# Engineering a minibinder against phosphoenolpyruvate–glycerone phosphotransferase

The target, phosphoenolpyruvate–glycerone phosphotransferase from Lactobacillaceae: MSLGIVIVSHVDKIAAGVQTLISQVAADVSVTVAGGTDDGGVGTSVEKIQQAISDNAGTEILAFYDLGSAKMNLELAQDFSDKPVHLYDVALVEGAYTAAALLQAGVDRSAVEAQLADLKVK

The starting design, a 64-residue minibinder: DEYRDLFIRIAKRLIGGDLTEREEQFVDEFVDAVEAAARRRNQEYSEEELERLFERHFRELLAQ

A model of the two together, with the target as the first chain:
Amino acid sequence: MSLGIVIVSHVDKIAAGVQTLISQVAADVSVTVAGGTDDGGVGTSVEKIQQAISDNAGTEILAFYDLGSAKMNLELAQDFSDKPVHLYDVALVEGAYTAAALLQAGVDRSAVEAQLADLKVK
Amino acid sequence: DEYRDLFIRIAKRLIGGDLTEREEQFVDEFVDAVEAAARRRNQEYSEEELERLFERHFRELLAQ
Repeated sequence: MSLGIVIVSHVDKIAAGVQTLISQVAADVSVTVAGGTDDGGVGTSVEKIQQAISDNAGTEILAFYDLGSAKMNLELAQDFSDKPVHLYDVALVEGAYTAAALLQAGVDRSAVEAQLADLKVK
Repeated sequence: DEYRDLFIRIAKRLIGGDLTEREEQFVDEFVDAVEAAARRRNQEYSEEELERLFERHFRELLAQ
């Protein structure tokens, strides 16, 4: 019950769509999102990411993102977070879906990471 | 503001020259992160800790 998922995307509706998709298979997993810039444009916001991490019910975060600059802002948010945040360089939709389904089934983080290893983005 | 000037000085020292637009944007994002973290935690970070964190992330930016 301590693991939650944060989804970061340059596009607000992509992050929200992924959240909606995975809620179908992971009703008990906390999923929060950070999409777009502060004013709603295309990009990412460190402040939104920090908020999504804080608002997540999980005490430890598995984070997924779509583009390289999203990773950089997520790394900044990670450094300033009170929660452990783990970043996975995997395909956003497949990675978040896989992690959410496994967490719903009660799988621990190390087993989730083993499954994510097959989804690594080159 | 005070953080931005500090981080610009550190960045210029690390690269021995003027910052690119991307590097200046990184500084601005780092300042935003510091300000957001301070508001959320209601606590101050020491300048030494901020300098260490900034240097680490800035060096990662340069390595890309």

The site is largely helical. Target Val46, Met72, Leu76 and Phe80 form a hydrophobic surface, bordered by polar Gln50 and acidic Glu47, Glu75 and Asp79. The binder covers it mainly with its second and third helices. All structures and binding outcomes here are predicted, not measured.

Each variant is made from, and compared with, the current lead, initially the starting design. Mutations always refer to the binder, and target residues are labelled as such.

## 1. Phe30Met + Ala36Leu + Arg39Pro

This variant is predicted to be neutral and is not kept. In the starting design, Phe30 lies against target Leu76 and Phe80, Ala36 grazes target Glu47 and Gln50, and Arg39 forms a salt bridge with target Glu47. Proline cannot make that bridge and tends to disrupt helices, but the variant cannot be placed reliably, so its contacts are unknown.

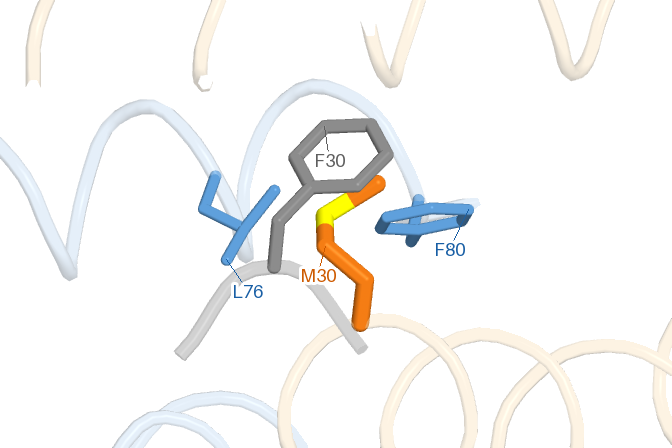
Phe30Met beside target Leu76 and Phe80, with the old side chain gray, the new one orange and target residues blue. Dashes in these pictures mark polar contacts in a single prediction; the text follows the consensus of the predictions, so the two can differ.

## 2. Glu29Gln + Glu60Ala + Leu61Phe

Predicted binding is unchanged, and the starting design remains the current lead. In helix 3, Ala60 removes a negative charge near target Glu75 but makes no lasting contact, while Phe61 takes over leucine's contact with target Met72. In helix 2, Gln29 only brushes target Asn73, and Ala33 gains contact with target Leu76.

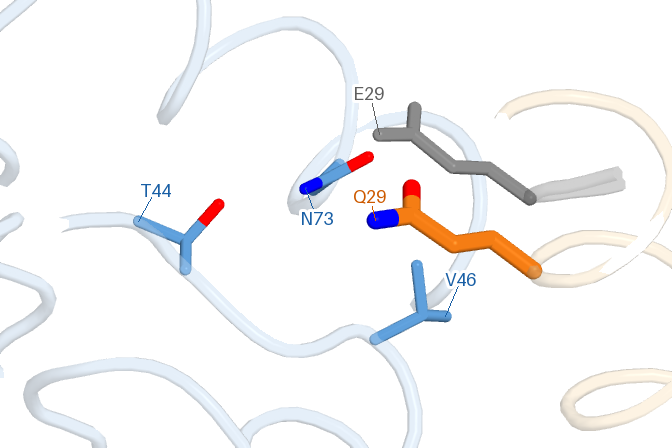
Glu29Gln with target Thr44, Val46 and Asn73.

## 3. Asp32Gln + Arg41Lys + Glu60His

These mutations are predicted to be neutral together and are set aside. Gln32, in helix 2, hydrogen-bonds to target Asp38 and touches target Glu47. However, neither Lys41 nor His60 engages the target, and Leu61 loses contact with target Met72. The gains and losses may cancel.

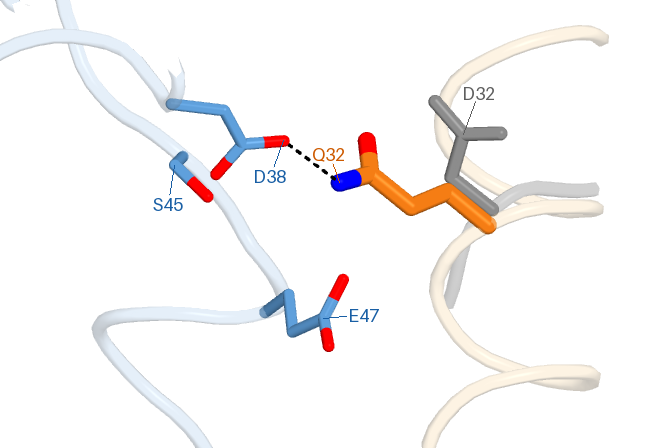
Asp32Gln with target Asp38, Ser45 and Glu47.

## 4. Phe30Val + Arg40Tyr + Tyr45Phe

Predicted binding is unchanged, as is the current lead. The smaller Val30 still reaches target Leu76 and Phe80, and loop residue Phe45 keeps an aromatic ring against target Phe80. Tyr40 trades arginine's hydrogen bond to target Gln51 for broader packing along target Gln50, Gln51 and Ser54. These positions appear to tolerate substitutions that preserve packing.

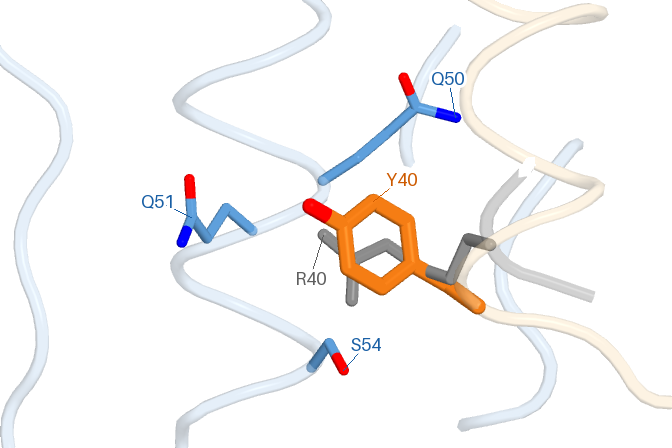
Arg40Tyr with target Gln50, Gln51 and Ser54.

## 5. Asp32Thr + Leu61Phe

This pair is predicted to improve binding and becomes the current lead. Asp32 has no lasting contact, whereas Thr32 rests against target Val46, a suitable partner for its methyl group. Phe61 preserves the contact with target Met72. Since Leu61Phe also occurs in the neutral variant 2, threonine may matter more, but neither mutation is tested alone.

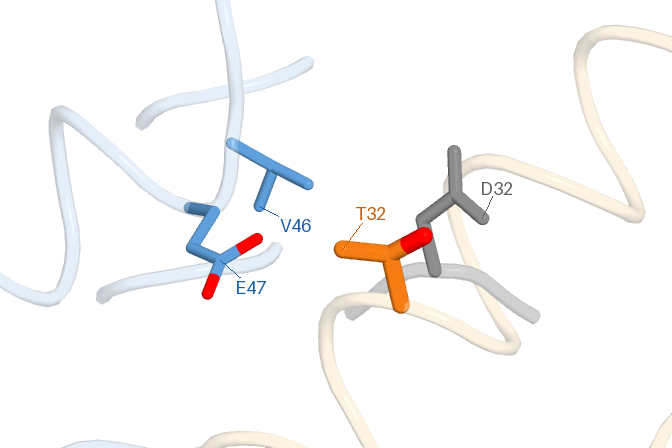
Asp32Thr with target Val46 and Glu47.

## 6. Arg39Glu + His57Gln

The variant is predicted to impair binding severely and is discarded. In the current lead, Arg39 pairs with target Glu47, while His57 in helix 3 lies against target Glu75, Leu76 and Asp79, hydrogen-bonding to the last. Glu39 could turn attraction into repulsion, and glutamine lacks histidine's flat ring. Both explanations are tentative, because the variant has no reliable modelled position.

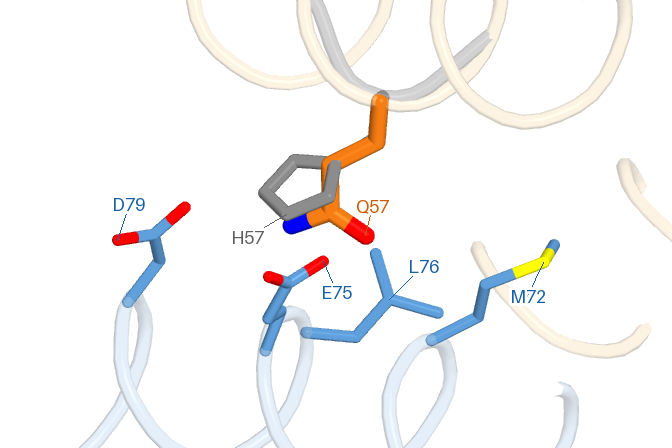
His57Gln, superimposed on the earlier design's pose, with target Met72, Glu75, Leu76 and Asp79.

## 7. Glu29Gln + Gln43Glu + Glu47Ala

This combination is predicted to be neutral and is not carried forward. Gln29 stays at the fringe of the site, just reaching target Asn73. Binder positions 43, in a loop, and 47, in helix 3, make no persistent target contact before or after mutation, which is consistent with the result.

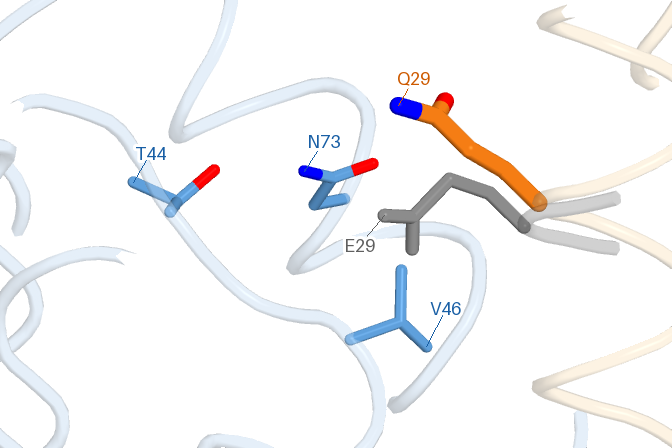
Glu29Gln near target Thr44, Val46 and Asn73.

## 8. Ala36Val + Arg56Lys + Glu60Lys

Predicted binding is greatly improved, making this the current lead. Where Ala36 scarcely reaches target Gln50, the larger Val36 fits against target Glu47 and Gln50. Lys56 preserves the salt bridge to target Asp79, and Lys60 replaces a like-charge encounter with a salt bridge to target Glu75. Elsewhere, Leu50 gains contact with target Phe80, and Arg40 loses its packing against target Gln50.

Variants 2 and 3 remove the acid at position 60 without predicted benefit, suggesting that an opposite charge offers more than neutralization does. The charge reversal cannot, however, be separated from the other mutations.

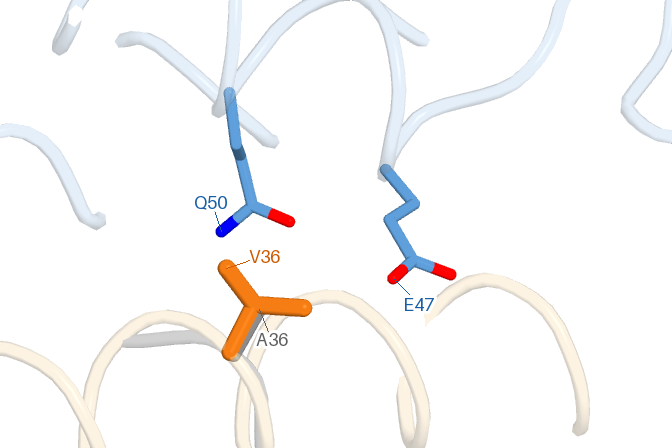
Ala36Val with target Glu47 and Gln50.

## 9. Thr32Lys + Ala37Met + Arg40Met

This set is predicted to be strongly deleterious and is rejected. Along helix 2 of the current lead, Thr32 contacts target Val46 and Glu47, Ala37 meets target Phe80, and Arg40 hydrogen-bonds to target Ser54. Longer side chains at 32 and 37 may crowd the interface, and the Met40 side chain cannot donate that bond. The modelled complex is too uncertain to confirm either idea.

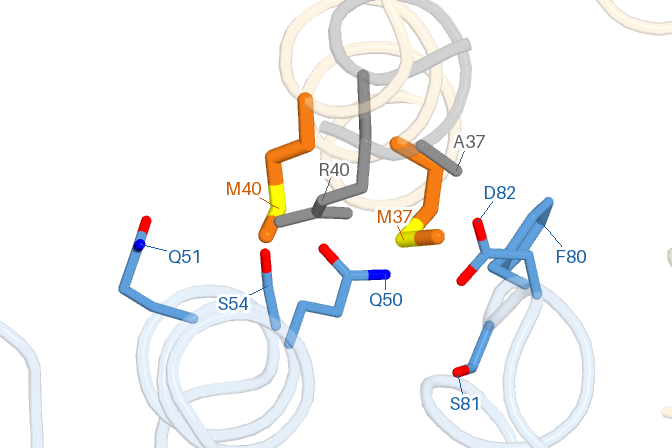
Arg40Met and Ala37Met with target Gln50, Gln51, Ser54 and Phe80.

## 10. Thr32Lys + Lys56Tyr + His57Tyr

Predicted binding is sharply reduced, so variant 8 remains the current lead. Lys32 gives up threonine's packing for a salt bridge to target Asp38, and Glu29 now sits near that same acid. Tyr56 loses the salt bridge to target Asp79, which Leu53 also ceases to touch. Tyr57 retains histidine's partners and adds a hydrogen bond to the backbone of target Glu75. The new interactions apparently do not compensate for those displaced.

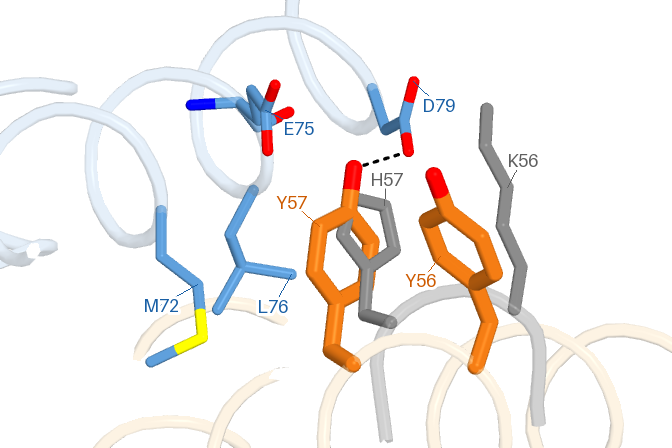
His57Tyr and Lys56Tyr with target Met72, Glu75, Leu76 and Asp79.

## 11. Phe26Met + Glu29Gln + Ala38Glu

The variant is predicted to be beneficial and becomes the current lead. Gln29 keeps glutamate's contact with target Val46 and adds a hydrogen bond to its backbone. Positions 26 and 38, also in helix 2, have no stable target contact in either design.

The new bond is a plausible contributor, though Glu29Gln is not isolated. In the neutral variants 2 and 7, the same mutation makes no such bond, so its value may depend on the surrounding sequence.

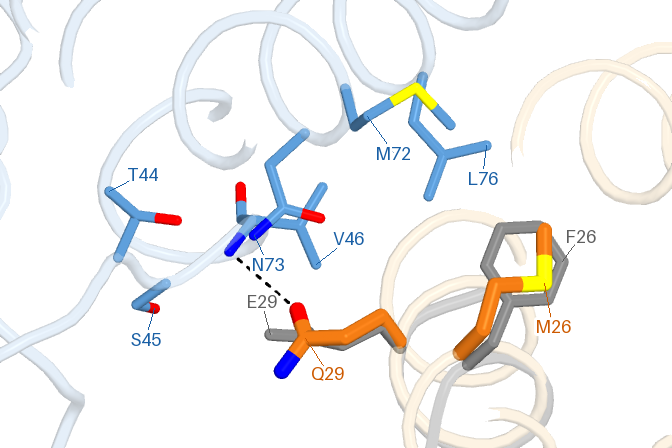
Glu29Gln and Phe26Met with target Thr44, Val46, Met72 and Asn73.

## 12. Thr32Asn + Tyr45Arg

This pair is predicted to impair binding greatly and is dropped. The more polar Asn32 only skims target Val46 and Glu47. Arg45 exchanges aromatic packing against target Phe80 for a hydrogen bond to the backbone of target Asp79. Although Arg39 regains its salt bridge to target Glu47, Gln29 loses its hold on target Val46, and the Ala33 backbone its bond to target Gln50. Lost packing may thus unsettle neighbouring interactions.

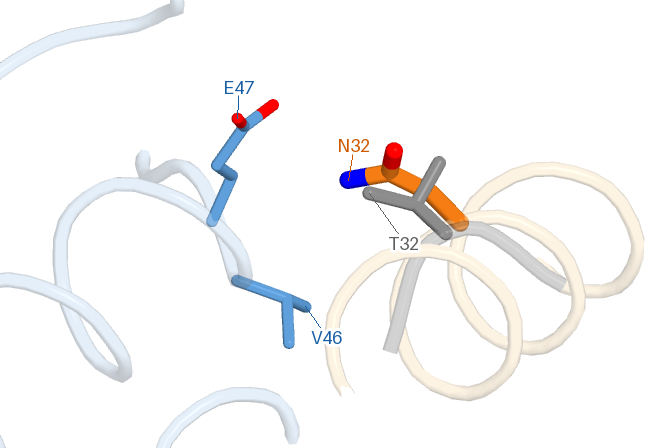
Thr32Asn with target Val46 and Glu47.

## 13. Asp1Ser + Leu6Arg + Asn42Gly

Predicted binding is improved, and this variant becomes the current lead. The positions lie at the N-terminus, in helix 1 and in the loop after helix 2. None engages the target before or after, so contacts do not explain the gain. Glycine might ease the turn, or a less negative binder might suit the acidic site.

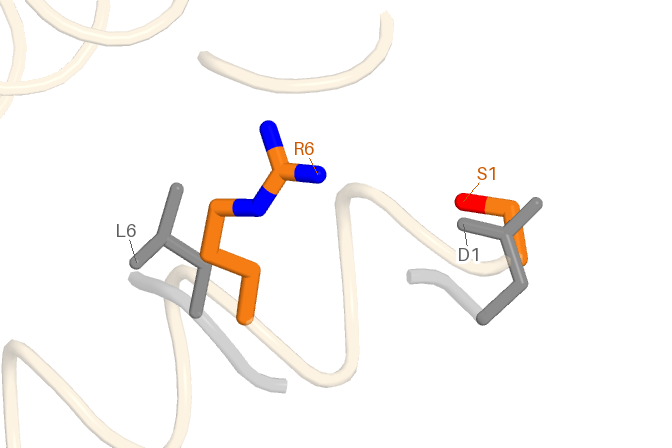
Asp1Ser and Leu6Arg, with no target residue close enough to draw.

## 14. Asp5Ala + Phe7Tyr + Leu14Ile

Together these mutations are predicted to be neutral, and the current lead stands. All lie in helix 1, where neither the old nor the new side chains make lasting target contact. Removing a charge, adding a hydroxyl and changing a side chain's branching appear to be tolerated here.

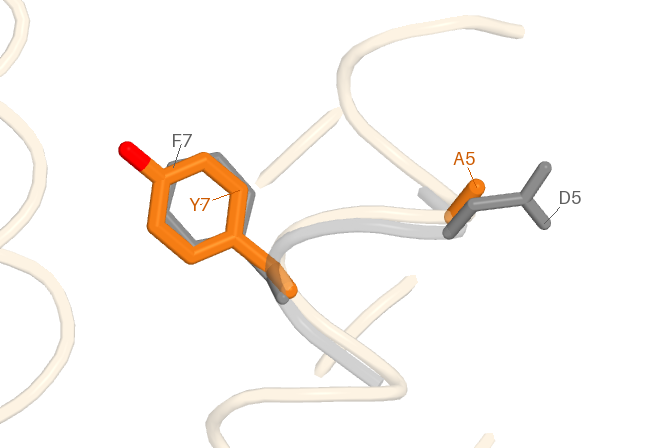
Asp5Ala and Phe7Tyr, with no target residue within drawing range.

## 15. Glu21Ala + Val34Ala

Predicted binding is unchanged, and neither mutation is kept. Position 21 in helix 2 does not engage the target. Ala34 still touches target Phe80, suggesting that valine's extra bulk is dispensable. Thr32 loses contact with target Glu47 at no evident cost.

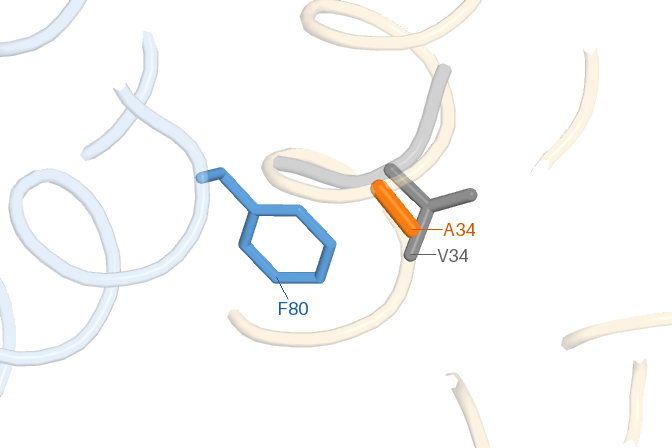
Val34Ala with target Phe80.

## 16. Arg40Ser + His57Tyr + Lys60Asn

This variant is predicted to be highly deleterious and is discarded. The shorter Ser40 loses the hydrogen bond and packing with target Ser54, and uncharged Asn60 loses the salt bridge to target Glu75. Tyr57 makes wider contact than histidine, including target Met72 and the backbone of target Glu75, but Leu53 parts from target Asp79 and Gln64 from target Met72. As in variant 10, the bulky tyrosine may shift helix 3, although both variants also remove a lysine salt bridge.

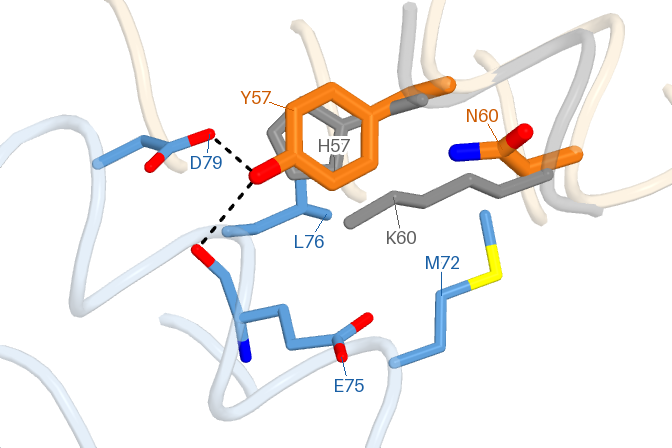
His57Tyr and Lys60Asn with target Met72, Glu75, Leu76 and Asp79.

## 17. Ala33Met + Val36Met

Predicted binding is greatly reduced, and the pair is rejected. Met36 keeps valine's partners, target Glu47 and Gln50. Met33 extends to target Leu76 and Ala77 but lacks alanine's backbone hydrogen bond to target Gln50, and Gln29 loses its bond to the backbone of target Val46. The added bulk may prevent the close approach of helix 2 that these bonds need.

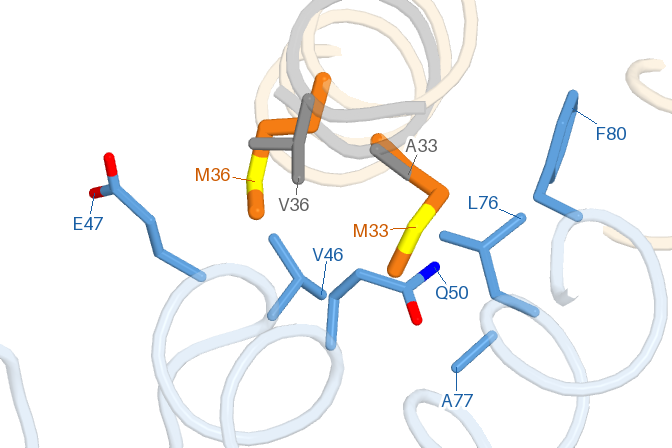
Ala33Met and Val36Met with target Val46, Glu47, Gln50, Leu76, Ala77 and Phe80.

## The final design

Variant 13 is the best design overall, with a confidently modelled interface and predicted binding greatly improved over the start. It accumulates the mutations of variants 5, 8, 11 and 13.

Its sequence: SEYRDRFIRIAKRLIGGDLTEREEQMVDQFVTAVEVAERRRGQEYSEEELERLFEKHFRKFLAQ

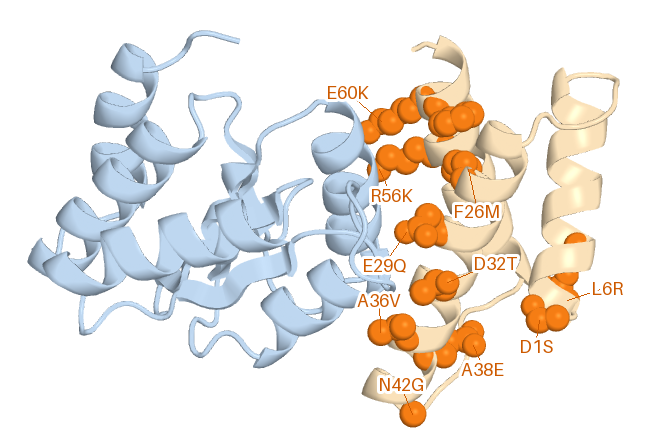
The final complex, with the target pale blue, the binder pale orange and side chains that differ from the start as orange spheres.

## What this target wants from a binder

The predictions favor hydrophobic cover for target Phe80, supplied by binder Phe30, Ala33, Val34, Ala37, Tyr45, Leu50 and Leu53, with Phe61 against target Met72. Valine at 30, alanine at 34 and phenylalanine at 45 appear to be tolerated.

Along helix 2, they favor a close fit: alanine at 33 and 37, and compact, branched Thr32 and Val36 against target Val46, Glu47 and Gln50. Longer polar side chains flank this stretch, with Gln29 bonding to the backbone of target Val46 and Arg40 to target Ser54. Along helix 3, they favor partners for the acidic rim: Lys56 and His57 for target Asp79, and Lys60 for target Glu75.

The predictions disfavor combinations that put long side chains at 33 or 37, lysine or asparagine at 32, glutamate at 39 or arginine at 45, and those that replace His57 or remove the lysine salt bridges. Because these mutations occur in groups, their individual costs remain uncertain. Across the series, extra contacts tend not to improve predicted binding when they come at the expense of established packing, hydrogen bonds or charge pairs.